The starting design is a nanobody modelled against ThiS, a thiamine biosynthesis protein from Pseudomonadota.

Target sequence: MANVVCAQRLGDVGPLEPATYRGETVRDVLDAAAVDYPRLKNYVLDDQGRVRKHVAIFVGGSMQPRETVLDTVLGDADDLYIMQALSGG

Starting nanobody: EVQLVESGGGVVQPGGSLRLSCAASGSTVRGNDVAWYRQAPGKQRELVALIFGAGVIVSADSVKGRFTISRVNAKDTVYLQMNSLRPEDTALYYCYMDVLRDGRNYDYWGQGTLVTVSS

In silico complex, binder last:
Amino acid sequence: MANVVCAQRLGDVGPLEPATYRGETVRDVLDAAAVDYPRLKNYVLDDQGRVRKHVAIFVGGSMQPRETVLDTVLGDADDLYIMQALSGG
Amino acid sequence: EVQLVESGGGVVQPGGSLRLSCAASGSTVRGNDVAWYRQAPGKQRELVALIFGAGVIVSADSVKGRFTISRVNAKDTVYLQMNSLRPEDTALYYCYMDVLRDGRNYDYWGQGTLVTVSS
Repeated sequence: MANVVCAQRLGDVGPLEPATYRGETVRDVLDAAAVDYPRLKNYVLDDQGRVRKHVAIFVGGSMQPRETVLDTVLGDADDLYIMQALSGG
Repeated sequence: EVQLVESGGGVVQPGGSLRLSCAASGSTVRGNDVAWYRQAPGKQRELVALIFGAGVIVSADSVKGRFTISRVNAKDTVYLQMNSLRPEDTALYYCYMDVLRDGRNYDYWGQGTLVTVSS
């Protein structure tokens, strides 16, 4: 199980308070959260299922590479944090 | 009007510590996303650490384990404790807050506080 939290600016996209979802990988947890937040996957993923360039995903407080993050295996203590990748404000 | 005022910057030797403060007025820090950014000469502004409105903390890999962000809601103040400072931490440090007001998100930036780490 992992907690999912989005930055305040993404409040119409995903959870602003930690929300717990089941999943073995980041991909599984995002799929589970998308049931509650139907705009979440379209914000995070492009049409090819890859993480969009303007999205930052943190696992356990550390930003993960866009290219590999979806297959990252999550432990029960891991948190998933999603925000807009910053371009100066 | 929302204003952010940073303080606590200065000159420090490598291995030293500083504590930066960001005092908010015109809005609370409770429930808002607050962050520290820094900009070194010739570089783009980069995230150092962020505390989400829900209290979750993230930080850049380059400062993880050395810098700690914290929030004291009663003072409307966010802190950055910087330990084990290195010359490459030299930068202008900015406070940033995302404020939700009337259903809209507004970005506020401080003027910055200079941190110089010199050997």

The nanobody sits across a set of target strands and their neighbouring loops. Its CDR1 and CDR3 hold the target's Gln8 and Arg9, while CDR2 lies against the target's Ala7, Phe58 and Tyr81. The framework reaches the target's Leu86, Gly60 and Ser62. Residues are numbered sequentially along each chain, not by an antibody scheme.

All structures and outcomes here are computed predictions, and none comes from an experiment. Each design mutates the template, meaning the best sequence so far, and is compared with it.

## Design 1: position 33

Mutating Asp33 to Trp in CDR1 makes the modelled interface deteriorate. The aspartate rests against the target's Gln8 and hydrogen-bonds to its backbone, whereas the tryptophan version cannot be placed reliably on the target. A bulky ring probably suits this close polar contact poorly, and Asp33 stays.

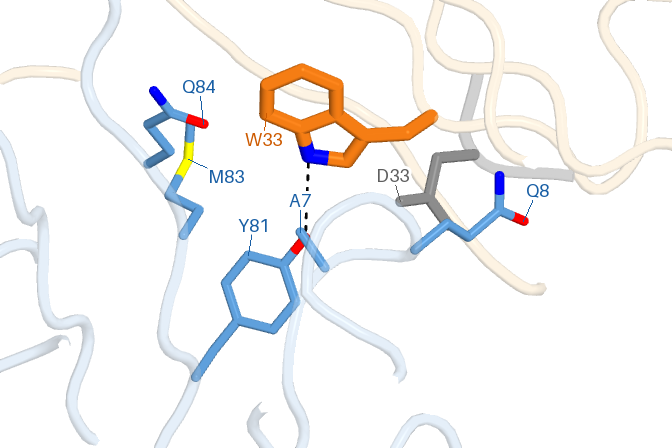
Asp33 to Trp near target Ala7, Gln8 and Tyr81, with the old side chain gray, the new one orange and target residues blue. Throughout, dashed lines are the polar contacts of just the one model drawn; only those that persist from model to model count as bonds in the text.

## Design 2: position 105

With Asn105 to His in CDR3, the modelled interface is essentially unchanged. Asparagine leans on the target's Arg9, and histidine extends that contact to Gln8. The binder's Phe52 also picks up target Cys6, but these additions bring no clear benefit and the mutation is not kept.

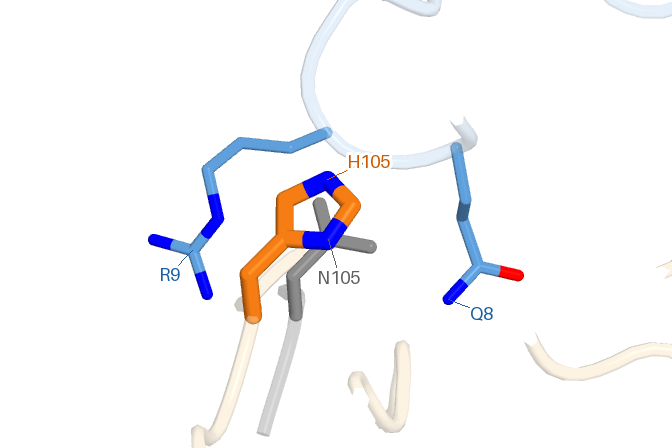
Asn105 to His beside target Gln8 and Arg9.

## Design 3: position 99

Val99 to Ile, also in CDR3, leaves the modelled interface about where it was. Both side chains only graze the target's Gln8, so the extra carbon seems to have little to act on. The template stands.

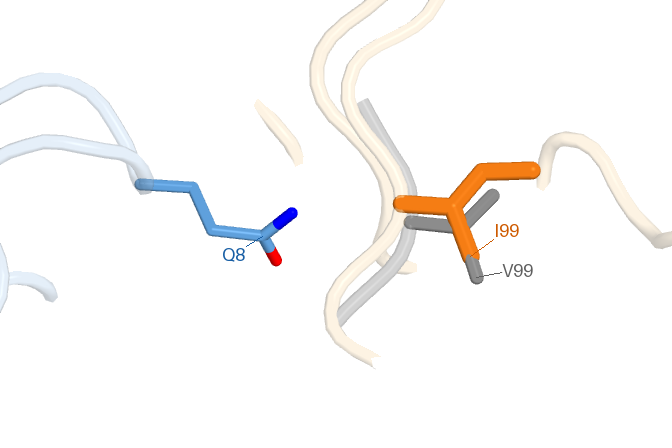
Val99 to Ile with target Gln8.

## Design 4: position 50

When CDR2 takes Leu50 to Tyr, the modelled interface improves. Leucine hardly reaches the target's Met83, but the longer tyrosine settles against it, and aromatic rings are good partners for methionine. Elsewhere, binder Phe52 meets target Cys6, binder Trp109 meets target Leu86, and binder Lys64 hydrogen-bonds to the backbone of target Gly61. The closer fit apparently outweighs a lost salt bridge between binder Asp98 and target Arg9. Tyr50 joins the template.

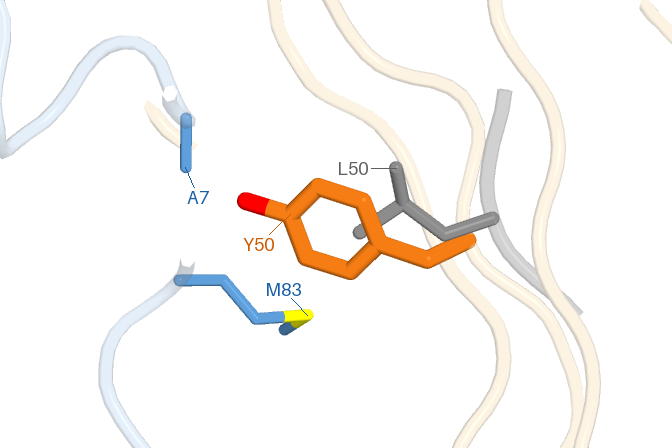
Leu50 to Tyr beside target Ala7 and Met83.

## Design 5: positions 33 and 52

Asp33 to Tyr is combined with Phe52 to Tyr, and the modelled interface deteriorates sharply. In the template, Asp33 bonds to the backbone of target Gln8, while Phe52 in CDR2 covers target Cys6, Ala7, Tyr81 and Met83. The double mutant has no dependable binding arrangement. Either a ring at the polar site or a hydroxyl in the nonpolar one could be responsible, and both are dropped.

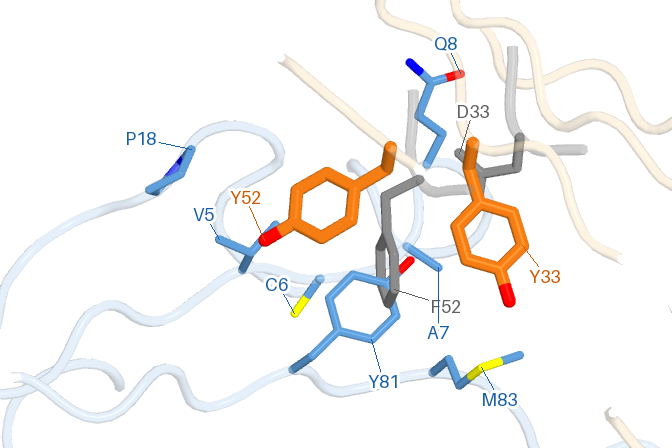
Asp33 to Tyr and Phe52 to Tyr among target Cys6, Ala7, Gln8, Tyr81 and Met83.

## Design 6: positions 54 and 105

Pairing Ala54 to Ser with Asn105 to His improves the modelled interface. In CDR2, alanine's contact with target Glu17 gives way to a light brush of serine against Val5, Leu16 and Glu17. His105 again spans target Gln8 and Arg9. The binder's Phe52 and Val56 now reach target Val5, and its Asp98 regains the salt bridge to target Arg9.

Histidine alone was neutral on an earlier template, but serine is never tried alone, so the gain belongs to the pair. Both go forward.

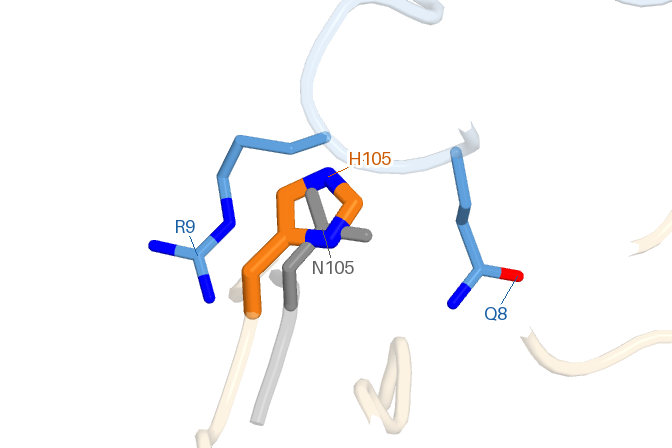
Asn105 to His with target Gln8 and Arg9.

## Design 7: position 52

Phe52 to Leu causes a large deterioration in the modelled interface. The phenyl ring spreads over the target's Val5, Cys6, Ala7, Tyr81 and Met83, and with leucine the complex becomes too uncertain to read. Since leucine is also hydrophobic, the ring's size and flat shape are likely what matter. Phe52 is retained.

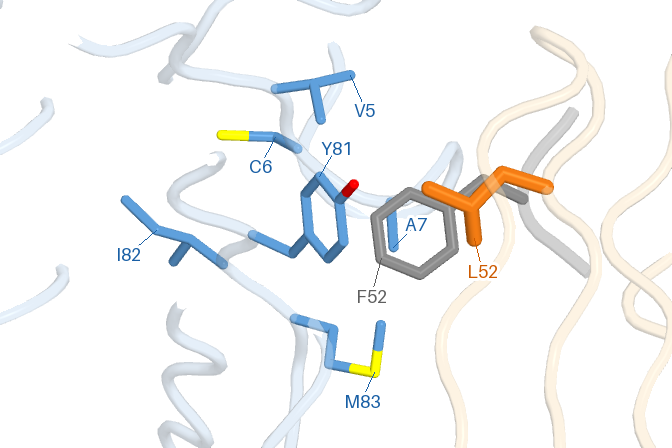
Phe52 to Leu among target Val5, Cys6, Ala7, Tyr81 and Met83.

## Design 8: position 98

The modelled interface deteriorates with Asp98 to Glu in CDR3. Glutamate preserves the main-chain hydrogen bond to target Gln8 and the salt bridge to Arg9. It even lies against both residues and bonds to the Arg9 backbone. The contacts therefore do not explain the loss, though a longer, more flexible side chain may cost more to hold still. Aspartate stays.

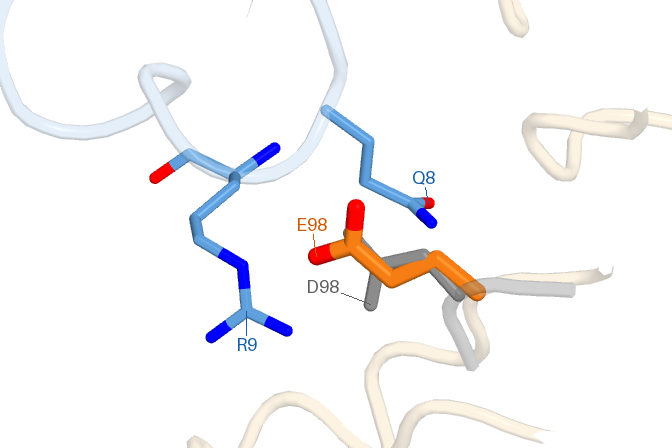
Asp98 to Glu beside target Gln8 and Arg9.

## Design 9: position 107

Asp107 to Glu, further along CDR3, makes the modelled interface deteriorate markedly. Glutamate keeps the salt bridge to target Arg9 and adds contact with it, but binder Asp98 loses its own bridge to that arginine, and binder Val56 leaves target Val5. New contacts with target Ala7 and Gln8 do not compensate. The longer acid may upset the way the two carboxylates share the arginine, and it is not adopted.

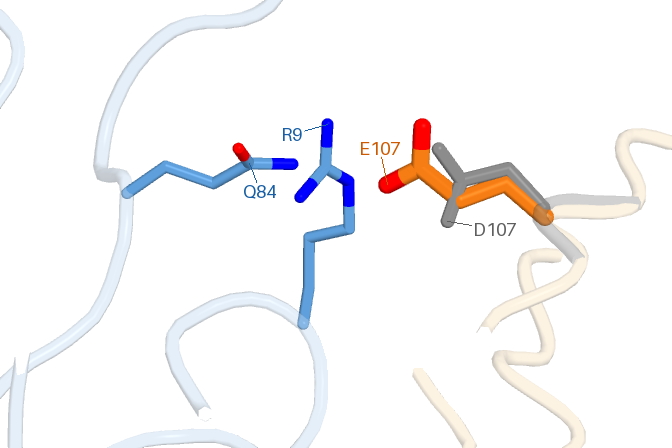
Asp107 to Glu near target Arg9 and Gln84, with the old binder laid onto the new pose.

## Design 10: position 58

For Val58 to Thr in CDR2, the modelled interface deteriorates steeply. Valine lies against the target's Phe58 and Tyr81. Threonine keeps Tyr81 but trades the phenylalanine contact for a hydrogen bond to the backbone of target Gly60.

Nearby, binder Leu47 reaches target Phe58, binder Val56 reaches target Pro18, and binder Asp61 replaces Lys64 as a backbone partner for target Gly61. Threonine is about the size of valine, so polarity beside an aromatic patch is the likely problem. The template is unchanged.

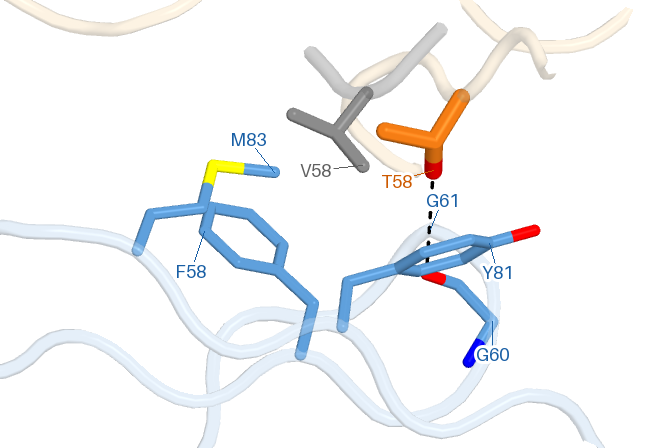
Val58 to Thr near target Phe58, Gly60 and Tyr81.

## Design 11: position 105

Introducing His105 to Ser makes the modelled interface deteriorate. Serine still meets target Arg9 but no longer lies against Gln8, and binder Phe52 loses target Val5. The histidine's wider reach appears useful in this template, even though it offered no clear advantage over asparagine in the starting design. His105 remains.

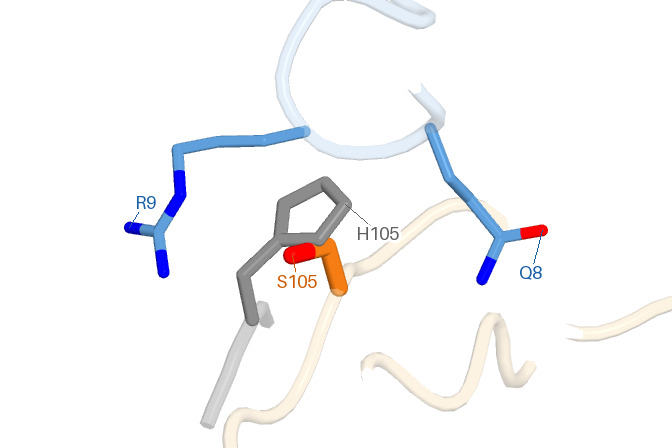
His105 to Ser beside target Gln8 and Arg9.

## Design 12: position 31

Gly31 to Lys in CDR1 makes no appreciable difference to the modelled interface. Either residue only skims the target's Gln8, which suggests there is room at this edge for a long, charged side chain but no partner for it. Glycine is kept.

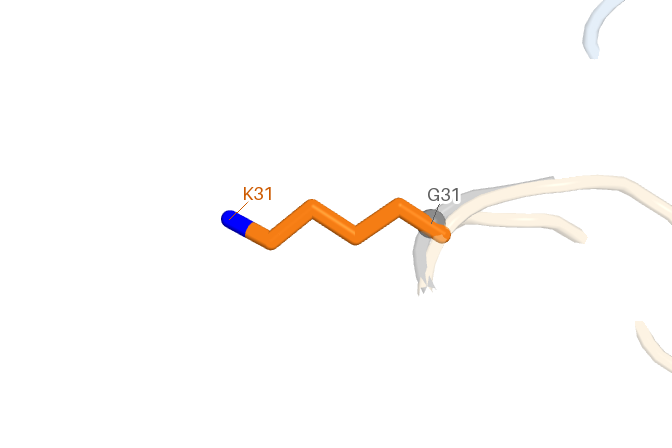
Gly31 to Lys, with no target residue close enough to be drawn.

## Design 13: positions 33 and 96

With Asp33 to Asn and Tyr96 to Ile together, the modelled interface deteriorates severely. The template uses Asp33 at the backbone of target Gln8 and Tyr96, at the base of CDR3, against target Leu86. The mutant finds no convincing position on the target. Losing the charge, losing the ring or both could account for this, and neither mutation is carried on.

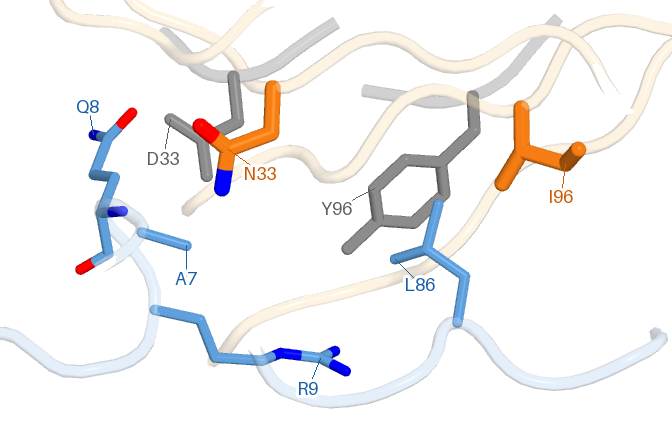
Asp33 to Asn and Tyr96 to Ile near target Gln8, Arg9 and Leu86.

## Design 14: positions 54 and 106

Ser54 to Thr comes with Tyr106 to Trp, and the modelled interface deteriorates greatly. Both positions remain marginal, with 54 near target Val5, Leu16 and Glu17, and 106, in CDR3, near target Arg9. Binder Val56 loses target Val5 while binder Leu47 gains target Phe58. Such modest changes do not explain so large a drop, and the pair is discarded.

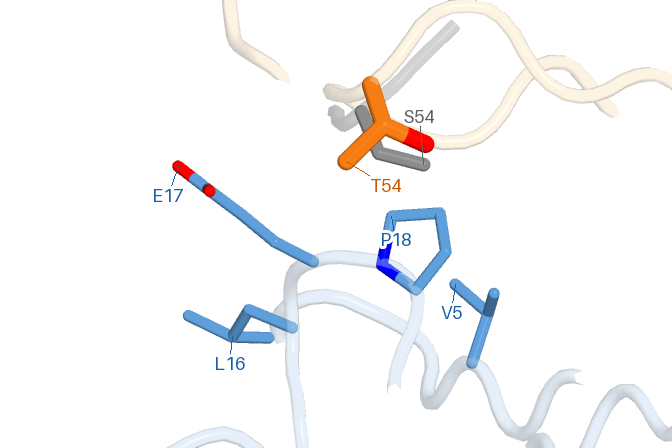
Ser54 to Thr near target Val5, Leu16, Glu17 and Pro18.

## Design 15: position 58

On mutating Val58 to Leu, the modelled interface improves. Leucine keeps the target's Phe58 and Tyr81 and extends to Met83. Around it, binder Leu47 moves from target Met83 to Phe58, binder Val56 exchanges target Val5 and Tyr81 for Pro18, and binder Asp61 forms a backbone hydrogen bond with target Gly61.

The same neighbouring gains appeared with threonine, so the benefit more plausibly comes from a larger nonpolar side chain filling this patch. Leu58 enters the template.

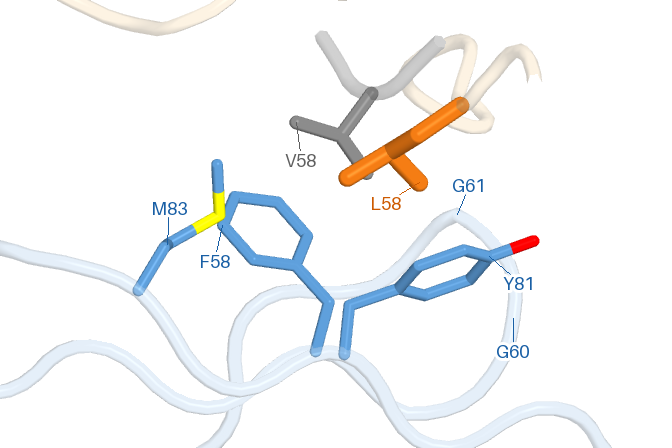
Val58 to Leu among target Phe58, Tyr81 and Met83.

## Design 16: positions 96 and 107

The combination of Tyr96 to Ala and Asp107 to Tyr makes the modelled interface deteriorate. Tyr96 now hydrogen-bonds to target Gln84 as well as lying against Leu86, and alanine sustains neither contact. Tyr107 only brushes target Arg9, which loses its salt bridges to both binder positions 98 and 107.

Binder Arg45 gains target Leu86, and binder Asp98 closes on target Gln8, but apparently to little avail. The cost cannot be divided between the mutations, and both are left behind.

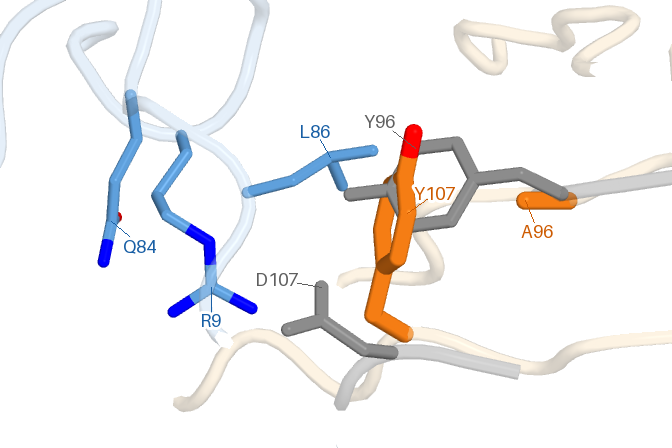
Tyr96 to Ala and Asp107 to Tyr near target Arg9, Gln84 and Leu86.

## Design 17: position 33

Under Asp33 to His, the modelled interface deteriorates substantially. Histidine still touches target Gln8 but loses the hydrogen bond to its backbone, and the nanobody sits differently. Binder Tyr37 and Arg45 engage the target around Gln84 and Ser87, while Tyr37 gives up target Leu86 and binder Phe52 gives up target Val5 and Cys6. As with tryptophan, the result suggests that the small acid helps fix the whole orientation. Asp33 stays.

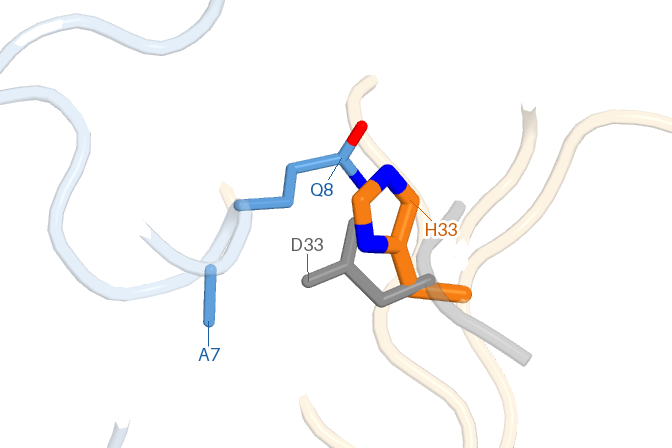
Asp33 to His beside target Ala7 and Gln8.

## Design 18: position 96

Tyr96 to Arg brings a deterioration in the modelled interface. The contacts with target Gln84 and Leu86 disappear, and the new positive charge sits close to target Arg9, where repulsion is likely. Binder Arg45 picks up target Leu86, but binder Leu58 loses target Met83. The template keeps its tyrosine.

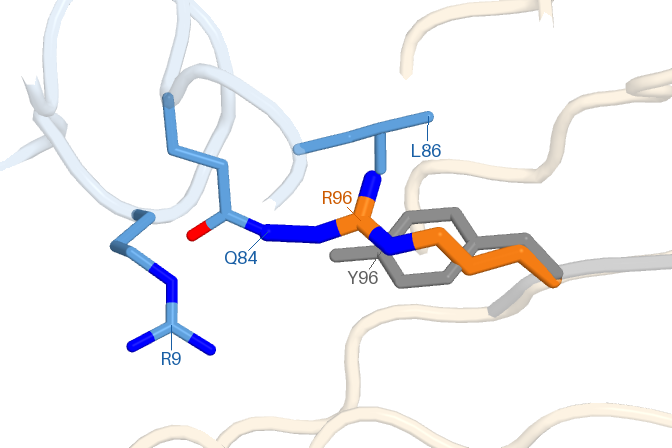
Tyr96 to Arg near target Arg9, Gln84 and Leu86.

## Design 19: positions 52 and 107

When Phe52 to Leu and Asp107 to Glu are made together, the modelled interface deteriorates. Leucine holds target Ala7 and Tyr81 but not Val5, Cys6 or Met83, while glutamate lies along target Arg9 and keeps the salt bridge. The nanobody reorients, gaining framework contacts at target Gln84 and Ser87 and losing contacts at target Pro18, Gly61 and Leu86.

Each mutation alone caused a larger drop on the previous template, and the contacts do not show why the pair costs less. Neither is kept.

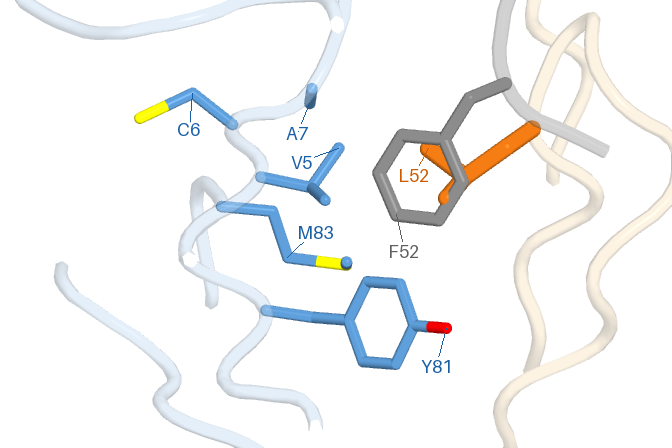
Phe52 to Leu among target Val5, Cys6, Ala7, Tyr81 and Met83.

## What the target wants

The best overall is design 15, which carries Leu50 to Tyr, Ala54 to Ser, Val58 to Leu and Asn105 to His. Its modelled interface is greatly improved over the start and is predicted with confidence.

Final nanobody: EVQLVESGGGVVQPGGSLRLSCAASGSTVRGNDVAWYRQAPGKQRELVAYIFGSGVILSADSVKGRFTISRVNAKDTVYLQMNSLRPEDTALYYCYMDVLRDGRHYDYWGQGTLVTVSS

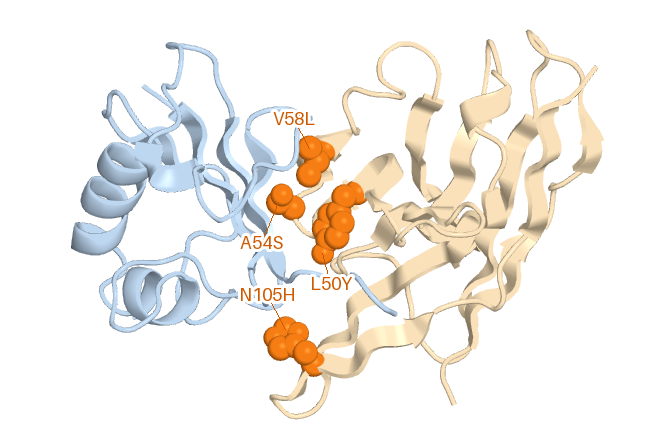
The final complex, with the target pale blue, the binder pale orange and side chains that differ from the start as orange spheres.

The predictions favor broad, largely nonpolar cover over the target's Val5 to Ala7, Phe58, Tyr81 and Met83. That means a phenyl ring at binder position 52, tyrosine at 50 and leucine at 58, supported by Leu47. At the target's Leu86 they favor the binder's aromatic Tyr37, Tyr96 and Trp109, with Tyr96 also bonding to target Gln84.

Around the target's Gln8 and Arg9, they favor short acids. Binder Asp33 bonds to the Gln8 backbone, Asp98 and Asp107 share the arginine, and His105 lies across both target residues. Binder positions 31 and 99 appear indifferent to the mutations tried.

The changes to avoid, on these predictions, are a ring at binder position 33, a smaller side chain at 52 or 105, a polar one at 58, longer acids at 98 or 107, and a positive charge at 96. Extra contacts alone are a poor guide, since the modelled interface responds best when side-chain length and polarity match the patch of target beneath.